# Antibody Fv design against an Arm DNA-binding domain-containing protein

The target is an Arm DNA-binding domain-containing protein from Flavobacteriaceae, possibly a single domain of it.

Target sequence: MLESSFGLGFFLKRPKIESKEWIVYFRITVDGIRKESSTKRKWDNTRWDQRFERAVGSKEDAKSLNFFLDSLTLKINEIKTEMMYSGKTITAEKIMDEVLG

Starting Fv, numbered sequentially along each chain: VH: QVQLQQSGPELVRPGVSVKISCKGSGYTFTLYNMHWVKQSHAESLEWIGVIKLVDLSVNYNQKFKDKATMTVDISSSTAYLELARLTSEDSAIYYCARSRLLRRYLNYWGQGTLVTVSS VL: DIVMTQTPKFLLVSAGDKVTITCKASQSVVIILTWYQQKPGQSPKLLIYYAALQAAGVPDRFTGSGYGTDFTFTISTVQAEDLAVYFCQQSNSSPYTFGGGTKVEIK

A model of the two together, with the target as the first chain:
């Protein structure tokens, strides 16, 4: 039995109207199928490190964003684990629906 | 629609036991944990414990281990809290509240059951 | 047991004011910190879980932040309907414990 692949990533999306603050998004990938959604959080793209998928620096606003991303990671991993316990097929769409829902 | 319907108010004498119920509907009962919470005053909430419906294991707040017994009847989707040897200190509102299997927050609460121990 | 110290105990504010409530844990609860609202005559209602995540249907004016021992709950522009007692709860360690509550009243 092949184990499903799972990925979670965070990234900034450039807004259509020019702004110093971009929008923080997350992406769930299961077996190569991607689903993305906005966190509705804005962040200065010059203070973001895409290799670590986190805000840079030790200021309180950067720490707060990174803690929020950690909270969201915990929620998504719990949803995935709960689906595995129930024996349900795990898809990016199902996880995203539960996260947003 | 999710509902946690608790049994009605109890007026009891000291030394008696009481058993209150919490019937869950509108969700898959066995995919959740059932918690009980005591509210003695508007600003005093105490966690009594949790019963996990996946394996029926219990975890009590040590403060309540000799006072409270949590049980469940899966066939009726009903959780129970039994309070033994009641004293005036046990007068309070008692809530049932649920959490999802691995999640550690109480996402829905019953309406509460008032227990009054008269002297 | 982890003691949750919630401040202030009372807030009397005007509609439109920013409300800030803090909880300090006697030891780290990581991010497993929840905020509940209890309106008069009602049971508690989940607002914020895992320090910063809004429950479904909760208005955007309610936010939370924090990690470890220091947590903050904010109502950005308080409304008359926000009259309630607010509680934090840690559920990182058994027994789960609540803060002493903050009563918010609107002038």
């Amino acid at each position: 039995m092949l184990e499903s692949s799972f990925g979670l990533g965070f990234f900034l999306k450039r807004p259509k109207i020019e702004s110093k603050e971009w929008i923080v998004y997350f992406r769930i990938t299961v077996d190569g199928i991607r689903k993305e959604s906005s966190t509705k959080r804005k962040w200065d793209n010059t203070r973001w490190d895409q290799r670590f998928e986190r805000a840079v620096g030790s200021k309180e606003d950067a720490k707060s964003l990174n803690f929020f991303l950690d909270s969201l990671t915990l929620k998504i991993n719990e949803i995935k684990t709960e689906m595995m316990y129930s024996g349900k097929t795990i898809t990016a769409e199902k996880i995203m629906d539960e996260v947003l829902g | 629609q999710v509902q946690l319907q608790q049994s009605g108010p109890e007026l009891v004498r000291p030394g008696v036991s009481v058993k209150i119920s919490c019937k869950g509907s509108g969700y898959t009962f066995t995919l959740y944990n059932m918690h009980w919470v005591k509210q003695s005053h508007a600003e005093s909430l105490e966690w009594i414990g949790v019963i996990k419906l996946v394996d029926l294991s219990v975890n009590y707040n040590q403060k309540f281990k000799d006072k409270a017994t949590m049980t469940v009847d899966i066939s009726s989707s009903t959780a129970y809290l039994e309070l033994a040897r009641l004293t005036s200190e046990d007068s309070a509102i008692y809530y049932c509240a649920r959490s999802r299997l691995l999640r550690r927050y109480l996402n829905y609460w019953g309406q509460g059951t008032l227990v009054t121990v008269s002297s | 047991d982890i003691v949750m110290t919630q401040t202030p105990k009372f807030l009397l504010v005007s509609a439109g004011d920013k409300v800030t409530i803090t909880c300090k844990a006697s030891q780290s609860v990581v991010i497993i910190l929840t905020w509940y609202q209890q309106k008069p005559g009602q049971s508690p209602k989940l607002l914020i879980y895992y320090a910063a995540l809004q429950a479904a249907g909760v208005p955007d004016r309610f936010t939370g932040s924090g990690y470890g021992t220091d947590f903050t709950f904010t109502i950005s522009t308080v409304q008359a309907e926000d009259l309630a007692v607010y509680f934090c709860q840690q559920s990182n360690s058994s027994p789960y414990t609540f803060g002493g509550g903050t009563k918010v009243e609107i002038k």

All structures and binding outcomes described here come from computation, and none has been measured.

## The light-chain loops

For light-chain I31L, the model expects binding to rise above that of the starting design. The isoleucine in CDR-L1 rests against target S71 and L74, and leucine keeps both while also reaching target D70. Moving the branch farther from the backbone may fit this helix surface better. Elsewhere, heavy-chain R100 loses its salt bridge to target E82. The mutant becomes the current lead.

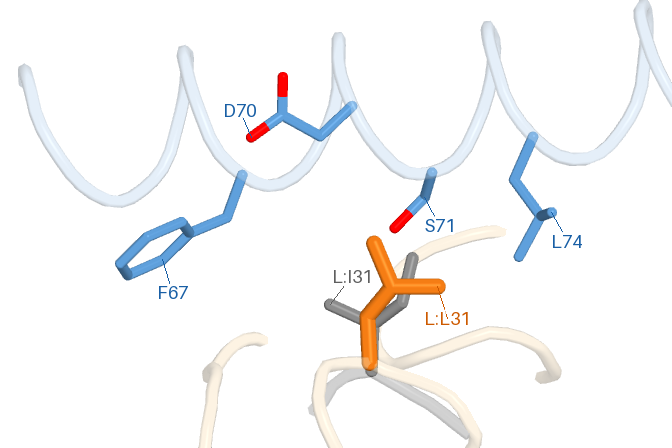
Light-chain I31L beside target F67, D70, S71 and L74, with the old side chain gray, the new one orange and target residues blue. Dashes in these pictures mark polar contacts in a single prediction; the text follows the consensus of the predictions, so the two can differ.

Light-chain Y50S gives a mutant predicted to bind far more loosely than the current lead. This CDR-L2 tyrosine lies against target L74 and E78 and hydrogen-bonds to E78. Serine retains only the backbone hydrogen bond to target S71, probably being too short for the rest. Light-chain L31 also loses touch with target S71, and light-chain A52 with target F68. The tyrosine stays.

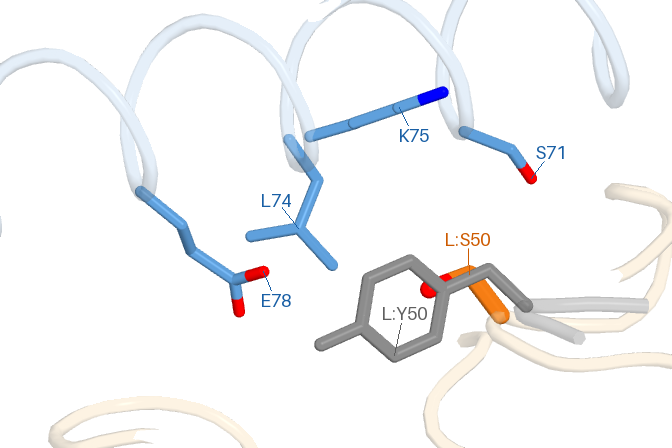
Light-chain Y50S with target S71, L74, K75 and E78.

Introduced into the current lead, light-chain L53Y greatly loosens predicted binding. The CDR-L2 leucine nestles among target F68, S71, L72 and K75. The mutant cannot be placed on the target reliably, so there are no new contacts to compare. The larger, more polar tyrosine may fit this mostly nonpolar patch poorly, and it is dropped.

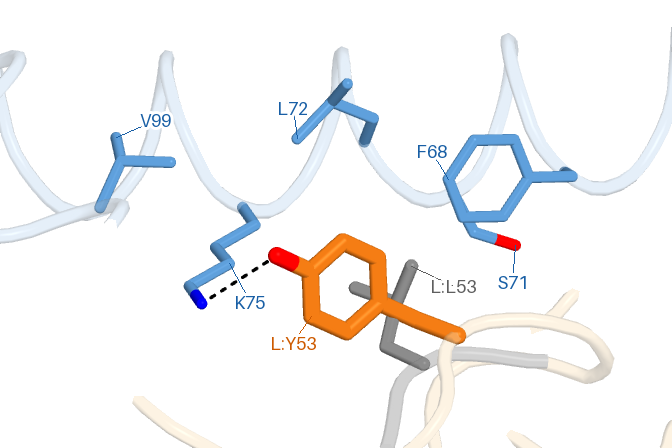
Light-chain L53Y with target F68, S71, L72, K75 and V99.

## CDR-H3 and the light-chain patch

The computed effect of heavy-chain L102R/R104N together with light-chain L53Y is a large reduction in binding. Heavy-chain L102 sits against target T81 and E82 and makes a backbone hydrogen bond to E82, whereas arginine only grazes T81. Heavy-chain position 104 has no stable contact before or after. The light-chain tyrosine meets target S71, L72 and K75 but misses F68.

Heavy-chain R103 also loses its salt bridge to target E82, while heavy-chain R100 pairs with target E78 and E82 and approaches the like-charged K75. L53Y is damaging alone and could account for much of the loss, but the share of each edit is unknown. None is kept.

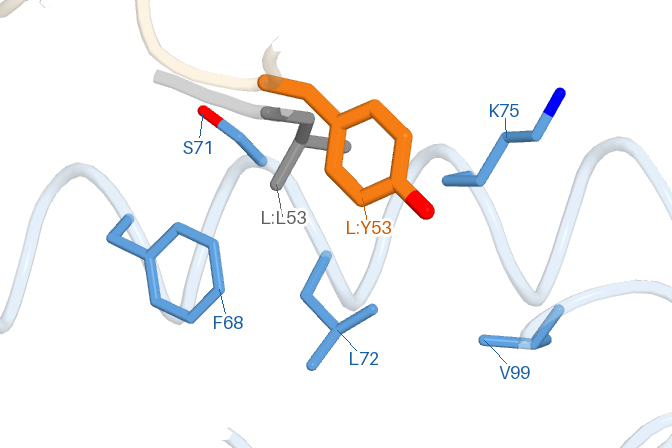
Light-chain L53Y in the combined mutant, with target F68, S71, L72, K75 and V99.

Heavy-chain R104M has an unfavorable predicted effect. Neither arginine nor methionine touches the target consistently. Nearby changes even look helpful: heavy-chain R100 bridges to target E82, heavy-chain L102 reaches target E78, and light-chain Y50 meets target K75. The contacts do not explain this result, and the arginine stays.

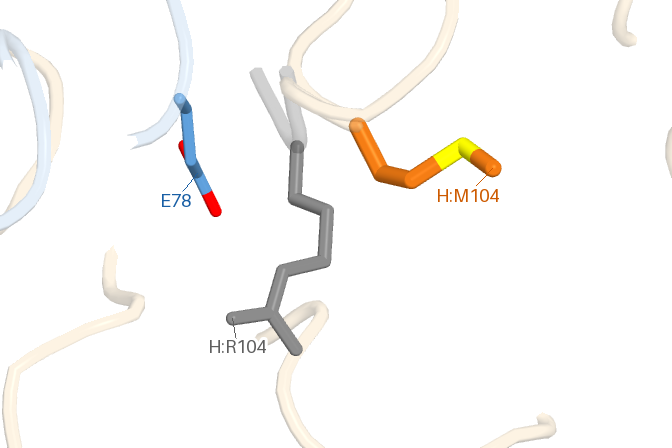
Heavy-chain R104M with target E78.

Modelled binding with heavy-chain L102K worsens. Lysine preserves the leucine's contacts with target T81 and E82, including the backbone hydrogen bond, and adds target Y85. Since nothing is lost at this position, the cost may lie in partly burying a charged group where a hydrocarbon sat. No salt bridge forms from the lysine to compensate, and the edit is set aside.

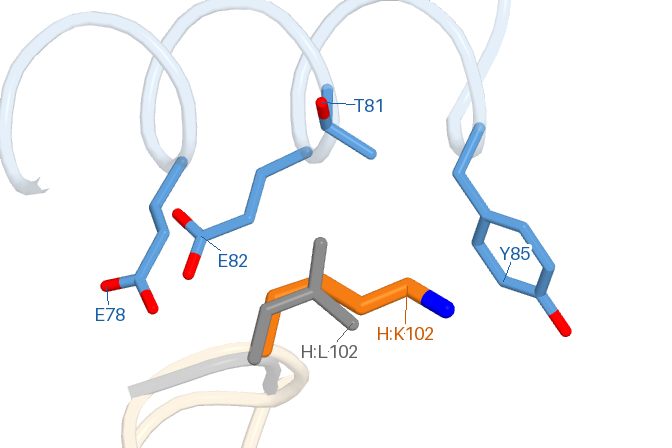
Heavy-chain L102K with target E78, T81, E82 and Y85.

For light-chain L31N, the model expects binding to fall. Asparagine exchanges the leucine's packing across target D70, S71 and L74 for a hydrogen bond to S71. A surface hydrogen bond competes with water, so it probably cannot repay the lost nonpolar contact. The current lead keeps leucine.

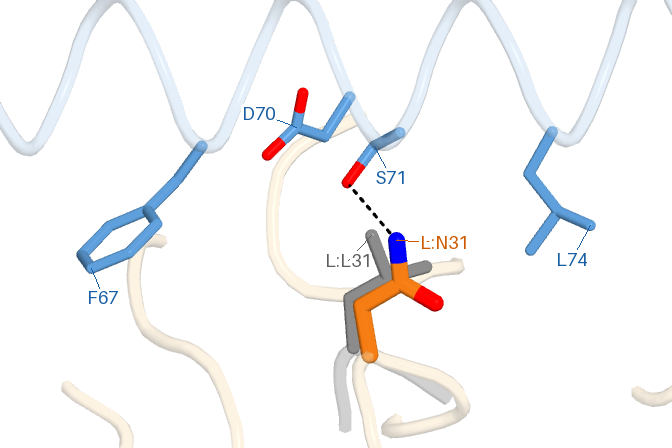
Light-chain L31N with target F67, D70, S71 and L74.

## CDR-H3 around target E82

Heavy-chain L101I yields a mutant predicted to bind about as tightly as the current lead. Leucine only brushes target E82 and Y85. Isoleucine settles more firmly against Y85, and heavy-chain R100 gains packing and a salt bridge with target E82. These additions bring no clear benefit, so the edit is not carried forward.

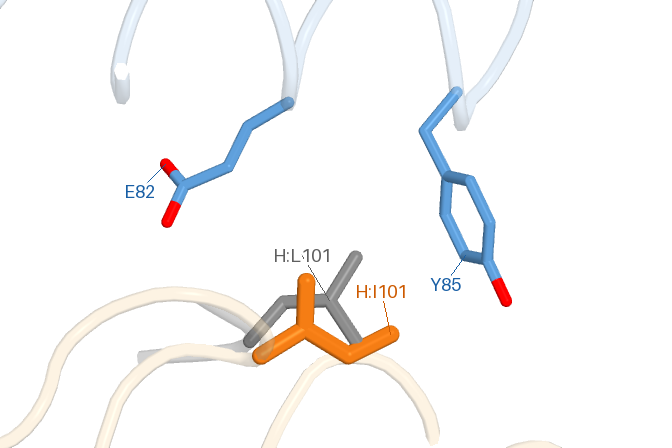
Heavy-chain L101I with target E82 and Y85.

Placed in the current lead, heavy-chain L101R roughly preserves predicted binding. Arginine gives up the leucine's faint contacts with target E82 and Y85, and heavy-chain L102 loses its backbone hydrogen bond to target E82. With leucine, isoleucine and arginine faring alike, this side chain appears to contribute little. Leucine remains.

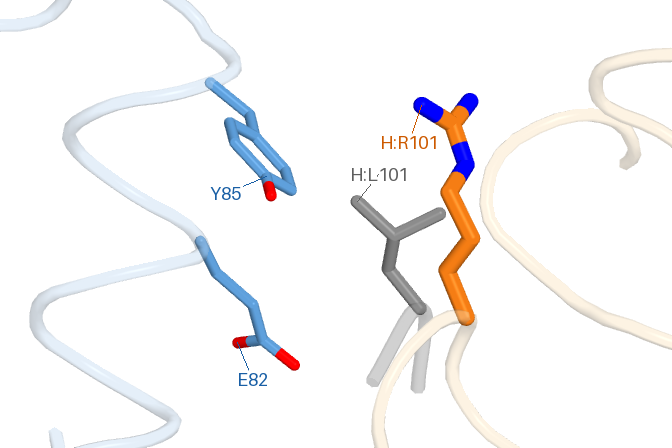
Heavy-chain L101R with target E82 and Y85.

Judged against the current lead, the effect of heavy-chain R103V is a reduction in computed binding. Arginine forms salt bridges with target E82 and E98, while valine merely leans on target E78. Heavy-chain R100 picks up a bridge to target E82, but this apparently cannot replace a long, positive side chain spanning both glutamates. The edit is dropped.

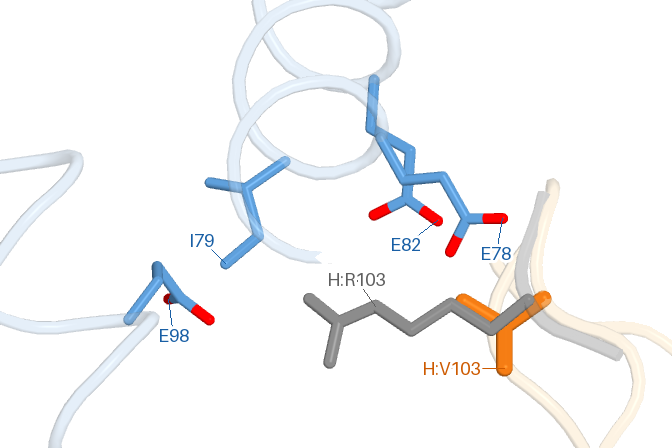
Heavy-chain R103V with target E78, I79, E82 and E98.

Heavy-chain R100M comes out as unfavorable for predicted binding. In the current lead, this arginine has mixed surroundings, forming a salt bridge with target E98 while lying near the positive target K88. Methionine removes both the attraction and the repulsion and lies against target E82 instead. The exchange seems to be a net loss and is not kept.

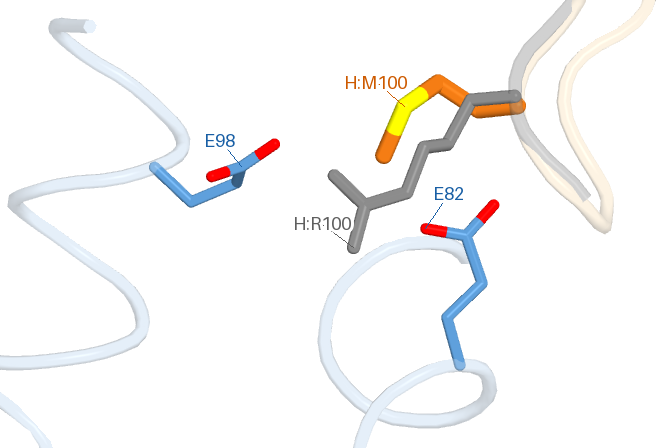
Heavy-chain R100M with target E82 and E98.

Predicted binding with heavy-chain R100G improves. Glycine likewise gives up the bridge to target E98 and the repulsion from K88, and it only skims E82. The gains appear around it: heavy-chain L101 forms a backbone hydrogen bond to target E82, heavy-chain L102 reaches target E78, and heavy-chain L31 meets target S86. Light-chain L31 loses contact with target L74.

Methionine also removes the charge yet fares worse, so charge removal alone is an unlikely explanation. More plausibly, glycine's small size or flexible backbone lets the loop settle against the helix. This mutant becomes the current lead.

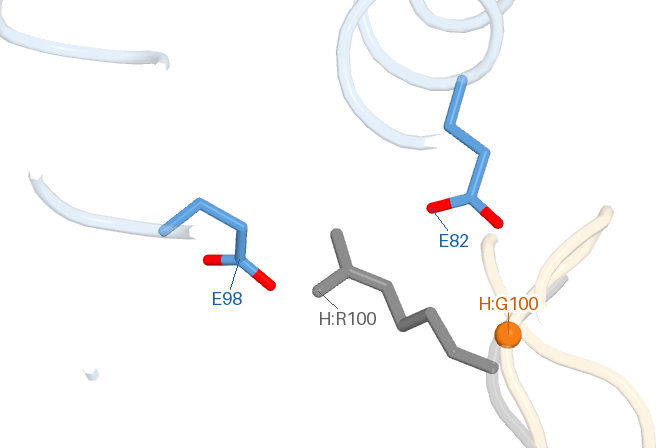
Heavy-chain R100G with target E82 and E98.

For heavy-chain L102I, the model expects binding to hold. Isoleucine keeps the leucine's contacts with target E78, T81 and E82 and the backbone hydrogen bond to E82, and it adds Y85. The two aliphatic residues appear interchangeable here, and the current lead is unchanged.

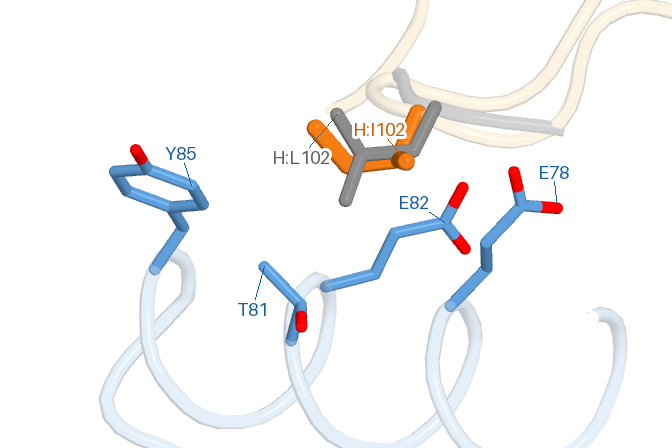
Heavy-chain L102I with target E78, T81, E82 and Y85.

Heavy-chain L102F produces a mutant expected to bind more loosely than the current lead. Phenylalanine retains target T81 and E82 and reaches Y85, but loses E78. Heavy-chain R103 also parts from target E78, heavy-chain L31 leaves target S86, and the backbone hydrogen bond from heavy-chain L101 to target E82 disappears. The ring may be too bulky for the loop to sit closely, and it is not adopted.

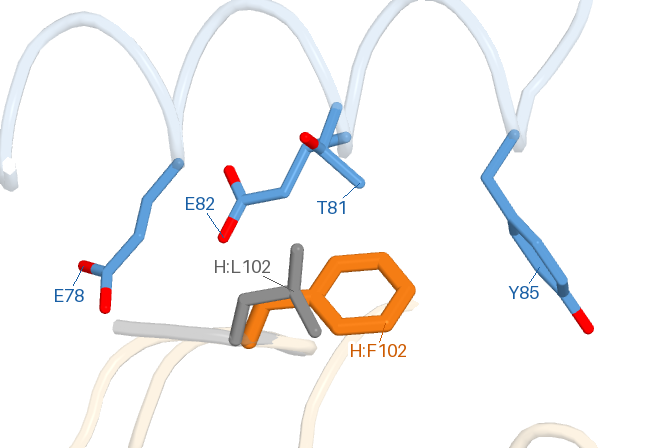
Heavy-chain L102F with target E78, T81, E82 and Y85.

Built into the current lead, heavy-chain R103Y loosens modelled binding. Here the arginine lies along target E78, I79, E82 and E98, with salt bridges to E82 and E98 and a backbone hydrogen bond to E82. Tyrosine keeps only the packing against E82. Meanwhile, heavy-chain Y105 replaces light-chain Y49 as a hydrogen-bond partner of target K75. As with valine, losing the positive charge is the likely cost, and arginine stays.

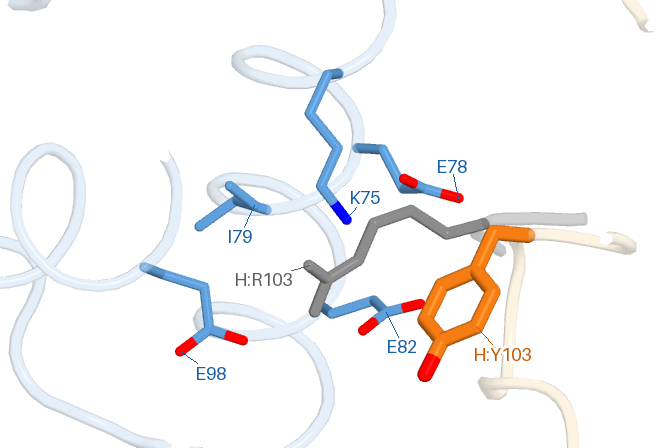
Heavy-chain R103Y with target K75, E78, I79, E82 and E98.

## Both chains along the target helix

The predicted effect of heavy-chain L102I together with light-chain I32L/Y49T is an improvement over the current lead. Heavy-chain I102 again adds target Y85. In CDR-L1, L32 sits firmly against target L74, which isoleucine only grazed. In the light-chain framework, T49 gives up the tyrosine's hydrogen bond and packing with target K75. Light-chain Y50 gains packing against target S71, while heavy-chain L101 and light-chain A52 lose theirs against target E82 and F68, respectively.

Because L102I alone is neutral, the gain probably involves the light-chain edits, but neither is tested separately. All three are carried into the current lead.

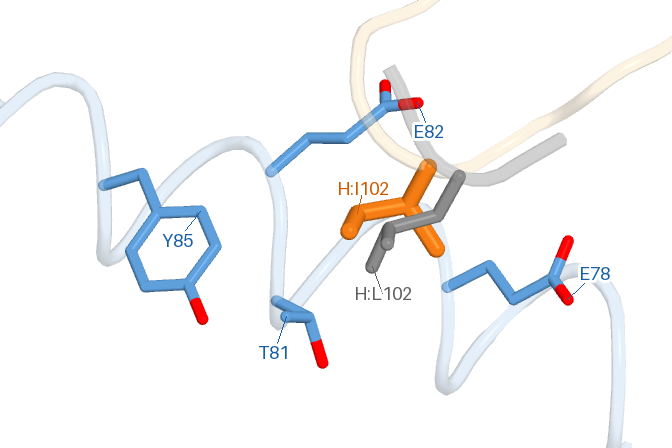
Heavy-chain L102I in the combined mutant, with target E78, T81, E82 and Y85.

Light-chain L53F has a strongly unfavorable effect on computed binding. Phenylalanine still touches target F68, S71 and L72 but loses the leucine's contact with K75, a modest change for so large a drop. Since tyrosine also fares badly, the trouble is probably the size or flat shape of the ring rather than a hydroxyl group. Leucine is retained.

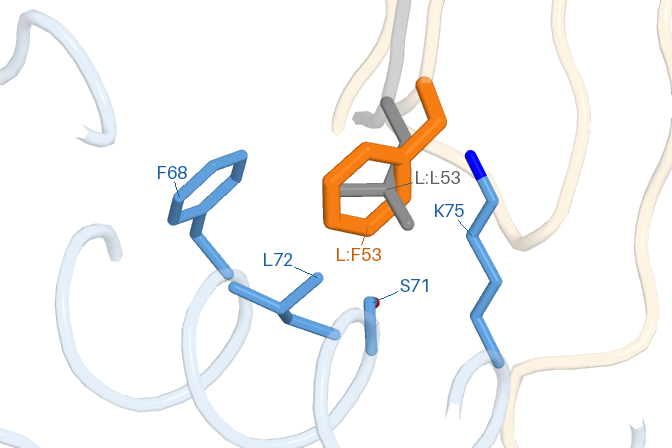
Light-chain L53F with target F68, S71, L72 and K75.

Predicted binding with light-chain L31E worsens sharply. Leucine rests on target D70 and S71, whereas glutamate makes only glancing contact with L74. The Fv shifts on the target, and heavy-chain I102 loses target Y85. Repulsion from target D70, added to the lost packing, could explain why the drop is larger than with asparagine. The edit is discarded.

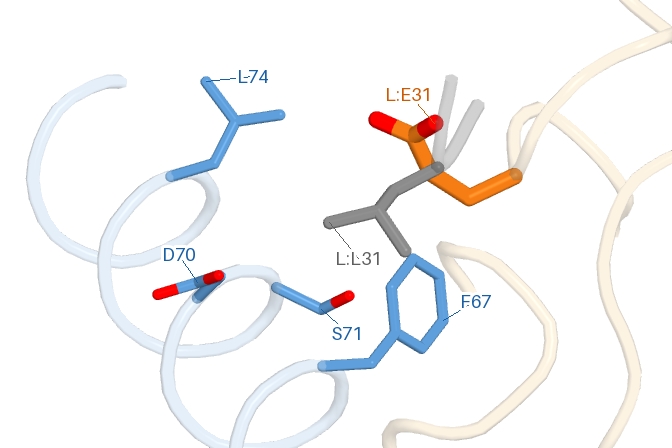
Light-chain L31E with target F67, D70, S71 and L74.

## The interface as a whole

The best design carries heavy-chain R100G/L102I and light-chain I31L/I32L/Y49T. It is predicted to bind far better than the starting Fv, and its interface is modelled with confidence.

Final sequence: VH: QVQLQQSGPELVRPGVSVKISCKGSGYTFTLYNMHWVKQSHAESLEWIGVIKLVDLSVNYNQKFKDKATMTVDISSSTAYLELARLTSEDSAIYYCARSGLIRRYLNYWGQGTLVTVSS VL: DIVMTQTPKFLLVSAGDKVTITCKASQSVVLLLTWYQQKPGQSPKLLITYAALQAAGVPDRFTGSGYGTDFTFTISTVQAEDLAVYFCQQSNSSPYTFGGGTKVEIK

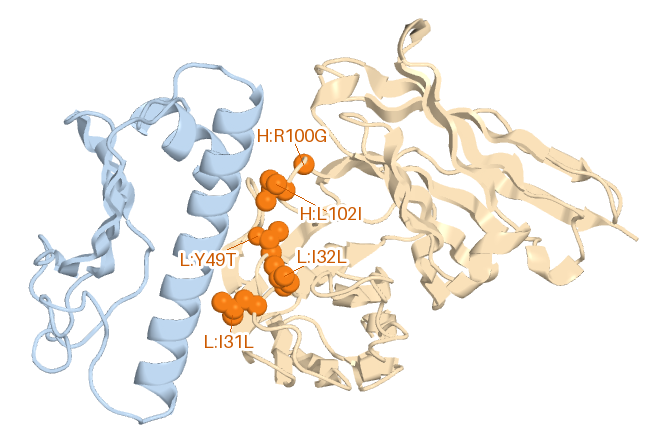
The final complex, with the target pale blue, the binder pale orange and side chains that differ from the start as orange spheres.

Along target F67 to E78, the predictions favor closely fitted, uncharged side chains on the light chain. These are leucine at 31 against target D70 and S71, leucine at 53 among target F68, S71, L72 and K75, and tyrosine at 50 covering target L74 and hydrogen-bonding to E78. Light-chain L32 and T49 are supported only as part of a combination. Light-chain Y67 and A56 touch target F67 and G101, respectively, but their importance is untested.

Around target E82, the predictions favor a CDR-H3 that lies close enough to make backbone hydrogen bonds. On the heavy chain, that means glycine at 100, leucine or isoleucine at 102, and arginine at 103 to bridge target E82 and E98. Heavy-chain position 101 tolerates the substitutions tried, while arginine is preferred to methionine at 104 despite having no stable contact.

The predictions argue against aromatic rings at light-chain 53, a small residue such as serine at light-chain 50, and polar or especially acidic residues at light-chain 31. On the heavy chain, they disfavor methionine at 100, a charged or aromatic residue at 102, and loss of the positive charge at 103.